Interviewer: The target is phosphoribosyl-AMP cyclohydrolase, with this sequence: MNAQDTRAQNTSAQGAGGRTDANPENWRELITVDADGLIPVIVQEATSRQVLMMAWMDVEAVERTLNGGRAVYWSRSRQEYWVKGETSGHIQRLVSLSLDCDADALLMEVDQTGPACHTLTPTCFTGRTISAD

The starting design is a 69-residue minibinder: LSKKEILKALYARRQYLGQMAEDAEMELNKLKNDDSEEAKIKKAELKTEFAILISQIETTNAMIEAVNQ

Co-folded model of the target and the binder:
Amino acid sequence: MNAQDTRAQNTSAQGAGGRTDANPENWRELITVDADGLIPVIVQEATSRQVLMMAWMDVEAVERTLNGGRAVYWSRSRQEYWVKGETSGHIQRLVSLSLDCDADALLMEVDQTGPACHTLTPTCFTGRTISAD
Amino acid sequence: LSKKEILKALYARRQYLGQMAEDAEMELNKLKNDDSEEAKIKKAELKTEFAILISQIETTNAMIEAVNQ
């Protein structure tokens, strides 16, 4: 039986510098989800700074991502959770997760292994530019 | 066919194959805790389908690159 006594809170989890409106202990109170309980997330590669993809999360997906260190999304079309790269090995390891100014969108920085898109391109936008200077 | 028409067809093929690969991956996820004999057979079929789809996507990407030089 998984005891929930491991949830007894040790309040020592303060980050160095600690100056943010959001943190691991209050983000649930801050996020604004849509009518379906979802929030969009922009996913960016932490080193190259490339925007990799956009996806959706609910509170549980965010919780799983923060706890497990691997990106977990909600599939709107299939109505289920999915862990990025679980079959392909093209995993997304969490580096940081941030709210936007209205807390109705997220920015997730990840360490991407391999191509981020199921098309096997580095990003889901690779080769898909419709206008550029 | 023009270069533009060929690329359009290759992009459409890649999108289709990518969607099929994603669908197979998600079906595998639904079954990950199902240890029934029927589920084991279905997982093996899905893993094979996924591998084939990945190979087809890689080939399609190589064709796109070749057309673009």

Where do the two meet?

Designer: The binder's two helices lie against strands and loops of the target. Helix 1 runs past the target's Arg78, Glu80 and Trp82 and the loop carrying Glu86, Thr87 and Ser88. Helix 2 reaches that loop too, and both helices meet the target loop containing His118, Thr119 and Leu120. All the structures and binding effects here are computed, and none is measured.

Interviewer: The first substitution is R14K. Does it enhance affinity, reduce it or leave it alone?

Designer: It is predicted to reduce affinity. The binder's Arg14, in helix 1, rests against the target's Thr119, whereas the lysine version has no reliable bound position. Lysine keeps the charge, so charge alone seems insufficient here. The starting sequence remains the working design.

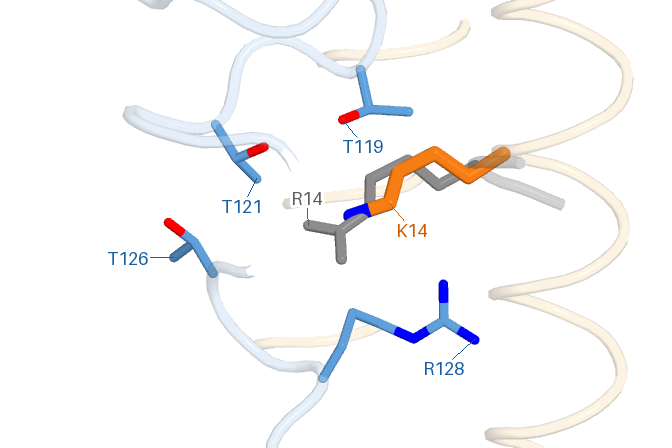
R14K beside the target's Thr119, Thr121, Thr126 and Arg128, with the old side chain gray, the new one orange and target residues blue. Only one of the repeated predictions is pictured each time, with dashes for its possible hydrogen bonds; some don't hold up in repeat predictions, and the text doesn't count them.

Interviewer: Does R14Y gain or lose affinity against the working design?

Designer: It loses predicted affinity, and again the binder cannot be placed with confidence. A rigid aromatic ring may fit poorly where the flexible arginine lies along the target's Thr119. Arg14 stays.

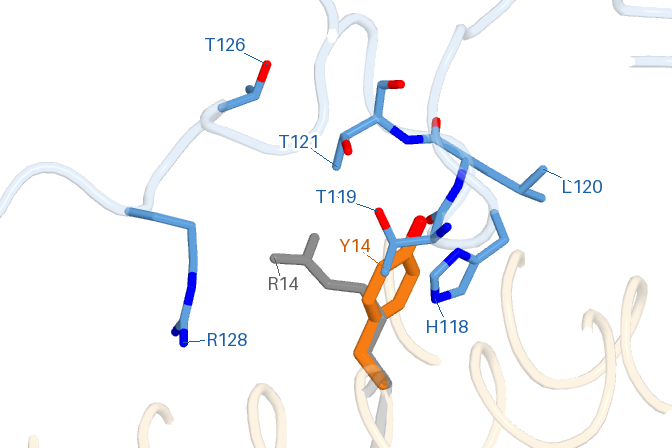
R14Y laid onto the earlier design's pose, near the target's His118, Thr119, Leu120 and Arg128.

Interviewer: Is binding better or worse with R14E and E22D together?

Designer: Worse, as modelled. One substitution reverses the charge beside the target's Thr119, and the other shortens the side chain that lies on its His118. No dependable complex emerges, and either could be responsible. Neither is kept.

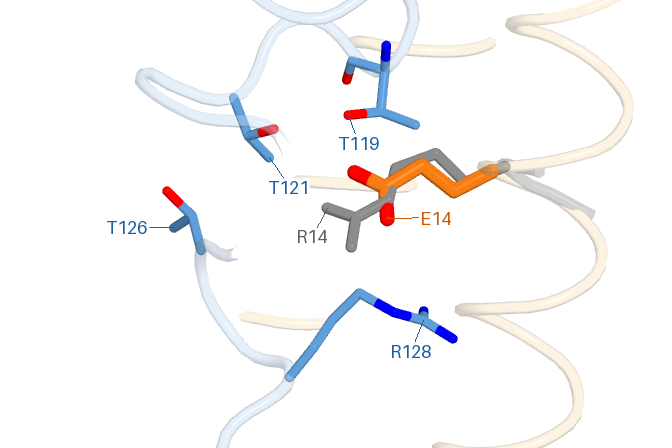
R14E with the target's Thr119, Thr121, Thr126 and Arg128.

Interviewer: What does G18F do to the bound state?

Designer: It is predicted to destabilise it. The binder's Gly18, in helix 1, only grazes the target's His118, and with phenylalanine the binding arrangement becomes uncertain. Glycine may be what lets the helix approach closely, leaving no room for a ring, so it stays.

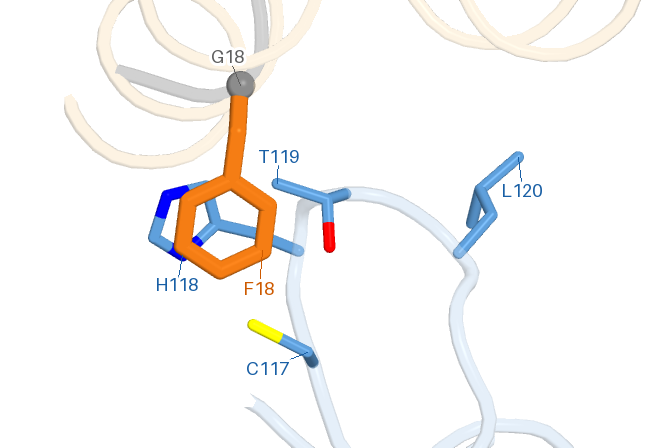
G18F laid onto the earlier design's pose, beside the target's Cys117, His118, Thr119 and Leu120.

Interviewer: How would you classify E22F?

Designer: As affinity-enhancing, by prediction. The binder's Glu22 lies on the target's His118, while Phe22 settles against its Arg78 and Trp82. A ring can cover tryptophan and the flat face of arginine without the cost of shielding a charge from water, which probably explains the gain. This becomes the working design.

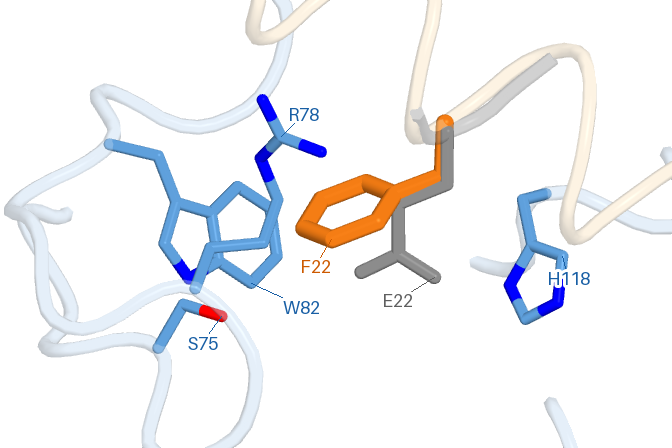
E22F among the target's Ser75, Arg78, Trp82 and His118.

Interviewer: Is affinity gained or lost with K32R and F50K?

Designer: The prediction is a loss. The binder's Lys32 forms a salt bridge with the target's Glu86, which Arg32 hardly reaches. In helix 2, Phe50 covers the target's Thr87 and Ser88, which Lys50 only skims. The binder's Glu25 also loses its packing and hydrogen bond with Thr87. The hold on that whole loop appears to loosen, though I cannot divide the blame. Both are dropped.

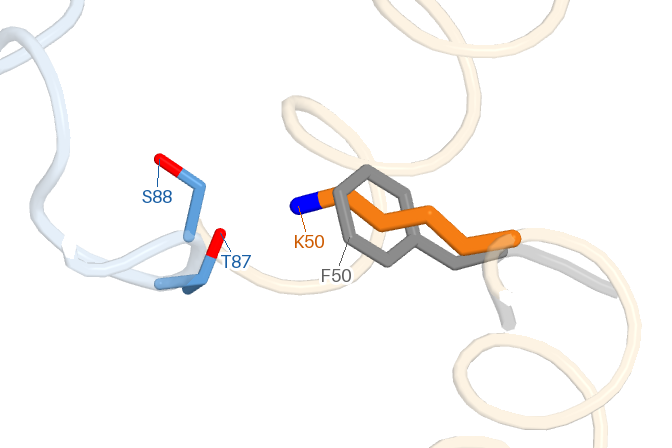
F50K opposite the target's Thr87 and Ser88.

Interviewer: Is binding better or worse with E25Q?

Designer: Far worse, in the prediction. The binder's Glu25 lies against the target's Thr87 and hydrogen-bonds to its backbone, but with glutamine no convincing placement remains. The two are almost the same size, so the carboxylate probably matters, perhaps as a better partner for the loop's backbone NH groups. Glu25 stays.

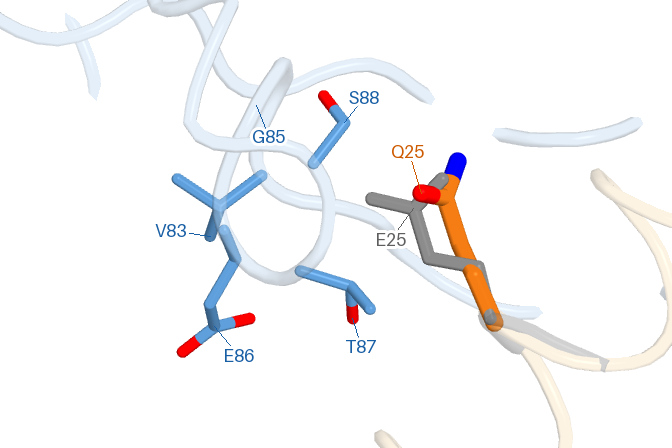
E25Q beside the target's Gly85, Glu86, Thr87 and Ser88.

Interviewer: How does E27P affect the bound state?

Designer: The modelled complex is destabilised. The binder's Glu27 makes a salt bridge with the target's Arg78, while proline has no lasting contact and may also distort helix 1. The binder's Lys30 no longer sits near the like-charged Arg78, but any relief is evidently too small. The working design keeps Glu27.

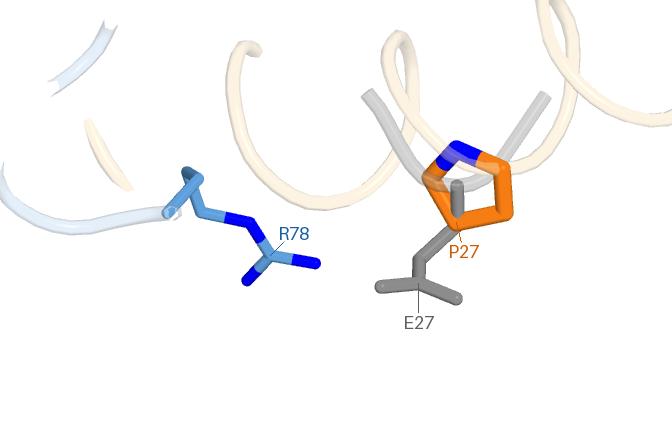
E27P near the target's Arg78.

Interviewer: Where do you class F22R combined with L28V?

Designer: It is computed to be affinity-reducing. The binder's Phe22 lies on the target's Arg78 and Trp82, and its Leu28 just brushes the target's Thr87; after the changes, the complex is ill-defined. A positive charge beside Arg78 is a plausible cause, but valine also suits helices less well than leucine. Neither goes forward.

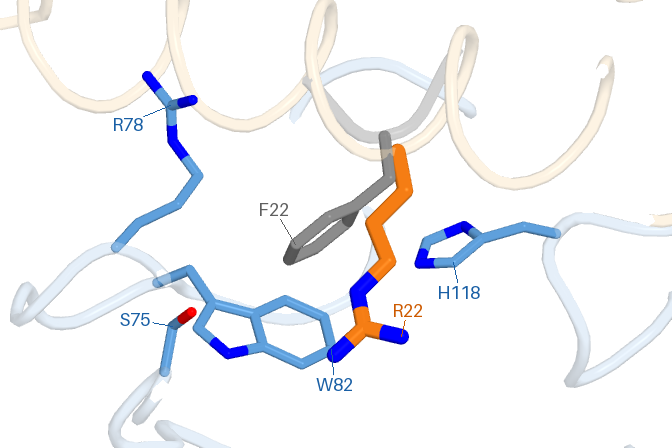
F22R among the target's Ser75, Arg78, Trp82 and His118.

Interviewer: Does R14Q gain or lose affinity?

Designer: It gains predicted affinity. The binder's Gln14 preserves the packing on the target's Thr119 and adds a hydrogen bond to its Arg128. Nearby, the binder's Tyr11 now lies on the target's Gly127 and hydrogen-bonds through its backbone to Arg128. A neutral amide probably suits that arginine better than another positive charge does. The working design now carries R14Q and E22F.

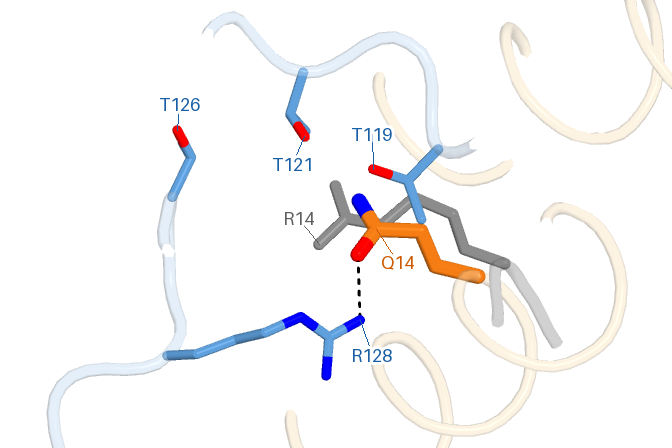
R14Q with the target's Thr119, Thr121, Thr126 and Arg128.

Interviewer: Is binding better or worse with F22M?

Designer: It is expected to be worse. In the working design, the binder's Phe22 now sits against the target's Trp82 and His118, and methionine touches the same residues. The binder's Tyr11 does lose its packing on the target's Arg128. The local contacts don't explain the drop, although a flat ring may suit these aromatic neighbours better than a flexible chain. Phe22 stays.

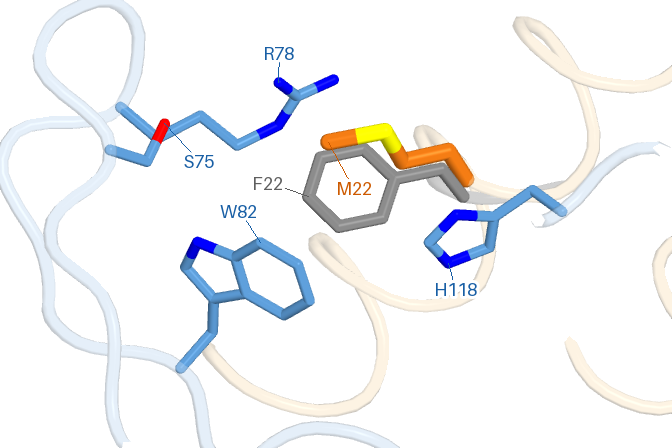
F22M among the target's Ser75, Arg78, Trp82 and His118.

Interviewer: What happens to the bound state with Y11E and F22Y?

Designer: It is destabilised in the model. The binder's Tyr11 packs against and hydrogen-bonds to the target's Gly127 and Arg128, and glutamate maintains none of that. Tyr22 keeps the target's His118 and hydrogen-bonds to its Ser75, but leaves Trp82.

Elsewhere, the binder's Asn29 gains a hydrogen bond to the backbone of the target's Tyr81. Its Gln14, Glu25 and Lys30, however, lose polar links to the target's Arg128, Ser88 and Glu80, respectively. The changes span the interface, so I cannot single out either substitution. Both are discarded.

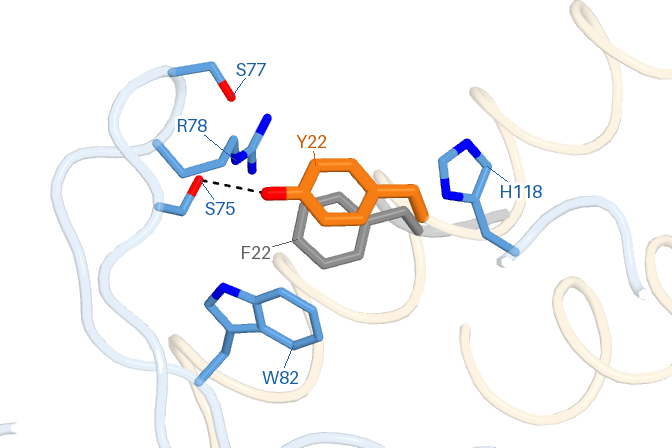
F22Y with the target's Ser75, Ser77, Arg78, Trp82 and His118.

Interviewer: How would you classify D23E with I54L?

Designer: As about neutral for predicted affinity. The binder's Asp23 forms a salt bridge with the target's Arg78, which the longer glutamate scarcely meets. In helix 2, leucine rests on the target's Leu120 as isoleucine does. Either both changes matter little or they offset each other. The working design is unchanged.

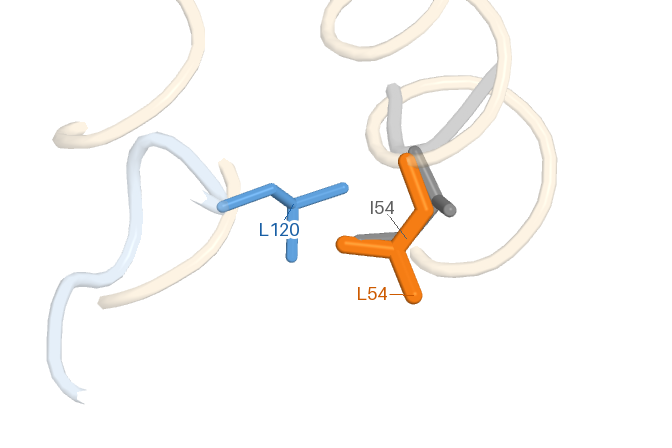
I54L against the target's Leu120.

Interviewer: Is affinity gained or lost with E27D and F50Y?

Designer: Gained, according to the prediction. The binder's Asp27 preserves the salt bridge to the target's Arg78 with a shorter side chain. Tyr50 keeps a ring on the target's Thr87 but no longer covers its Ser88, and the binder's Glu25 loses its hydrogen bond to the Ser88 backbone. These contacts don't account for the improvement, and neither substitution can take the credit alone. Both join the working design.

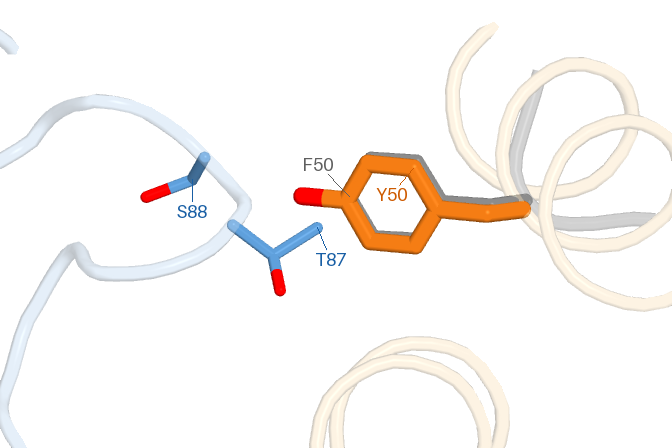
F50Y opposite the target's Thr87 and Ser88.

Interviewer: Is binding better or worse with E25L?

Designer: The computed binding is worse. Leucine lies on the target's Thr87 just as glutamate does, but the binder's Tyr50 comes off Thr87 and its Tyr11 stops packing on the target's Arg128. Taken with the glutamine result, this suggests that the acid helps seat the binder in a way that bulk alone cannot. Glu25 is retained.

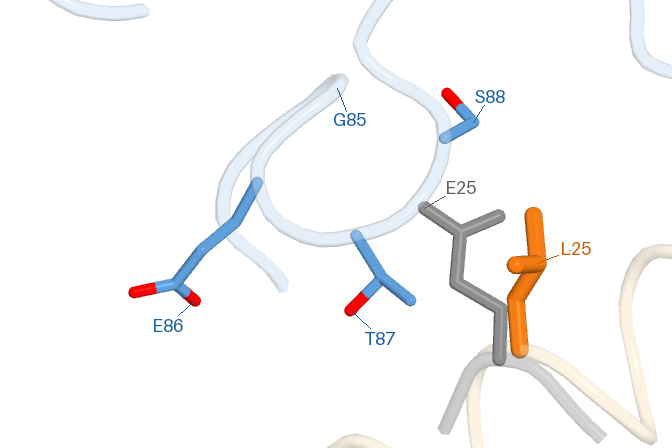
E25L beside the target's Gly85, Glu86, Thr87 and Ser88.

Interviewer: What is the effect of I54V on the bound state?

Designer: It is predicted to be essentially unaltered. The smaller valine makes only glancing contact with the target's Leu120, while the binder's Tyr50 regains the target's Ser88. The binder's Ile57 and Glu58 also lie on Leu120, which may be why trimming this side chain costs so little. Ile54 stays.

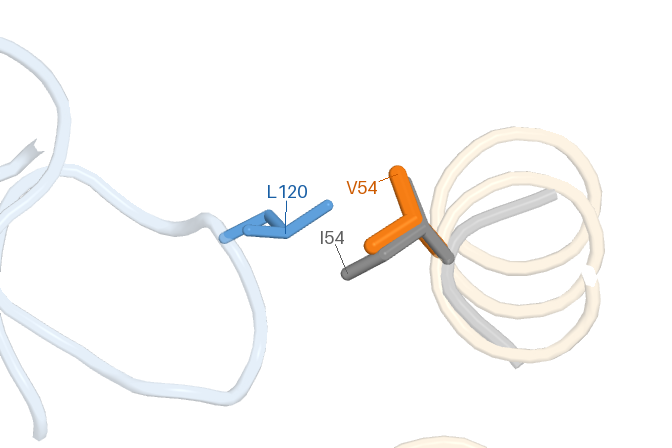
I54V against the target's Leu120.

Interviewer: And how would you classify Q19E?

Designer: As neutral, in the prediction. The binder's Gln19, in helix 1, is only just in reach of the target's His118, and glutamate has no persistent partner. There seems to be little to lose at this edge of the interface. Gln19 stays.

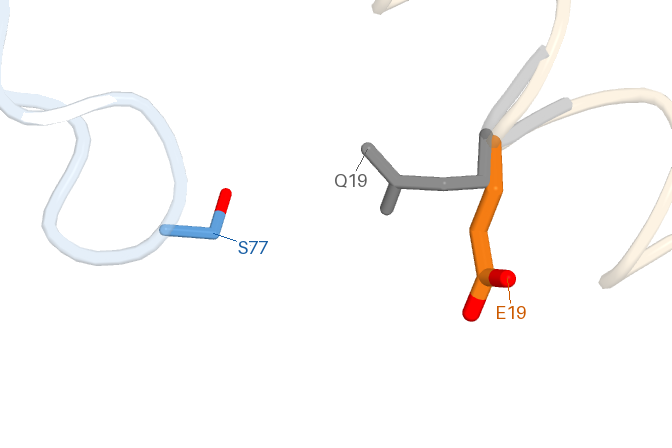
Q19E near the target's Ser77.

Interviewer: Which design comes out best overall?

Designer: The one carrying R14Q, E22F, E27D and F50Y. It is predicted to bind far better than the start, and its interface is modelled with confidence.

Its sequence is: LSKKEILKALYARQQYLGQMAFDAEMDLNKLKNDDSEEAKIKKAELKTEYAILISQIETTNAMIEAVNQ

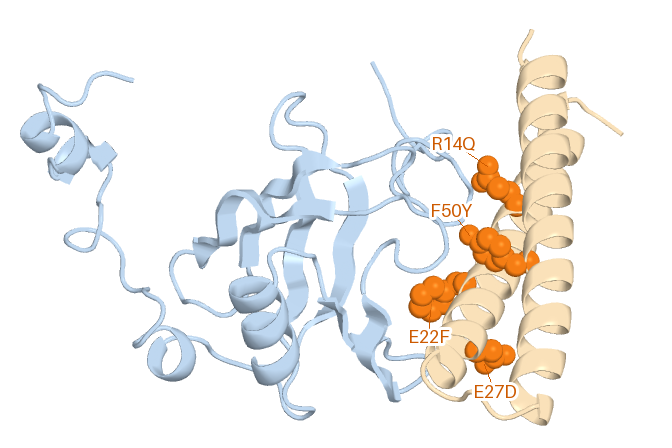
The whole final complex, with the target pale blue, the binder pale orange and the side chains that differ from the start as orange spheres.

Interviewer: So what does this target want from a binder?

Designer: The predictions favor a helix 1 with phenylalanine at 22, against the target's Trp82 and His118, and glutamate at 25, against its Thr87. They favor glutamine at 14 which, along with the binder's Tyr11, engages the target loop ending in Gly127 and Arg128. Acids at binder positions 23 and 27 pair with the target's Arg78, and the binder's Lys32 pairs with the target's Glu86. The binder's Met26, never varied, lies across the target's Arg78, Glu80 and Trp82.

On helix 2, the best design has an aromatic ring at 50 over the target's Thr87. The binder's Ile54, Ile57 and Glu58 cover the target's Leu120, and its Asn61 hydrogen-bonds to the backbone of the target's Thr119. Position 54 appears to tolerate other branched hydrophobic side chains, and position 19 accepts an acid.

The predictions argue against lysine or tyrosine at 14, a bulky ring at 18, methionine at 22, glutamine or leucine at 25, and proline at 27. Losing the ring at 11 or 50, or placing a positive charge at 22, also looks unfavorable, though that evidence comes only from paired substitutions.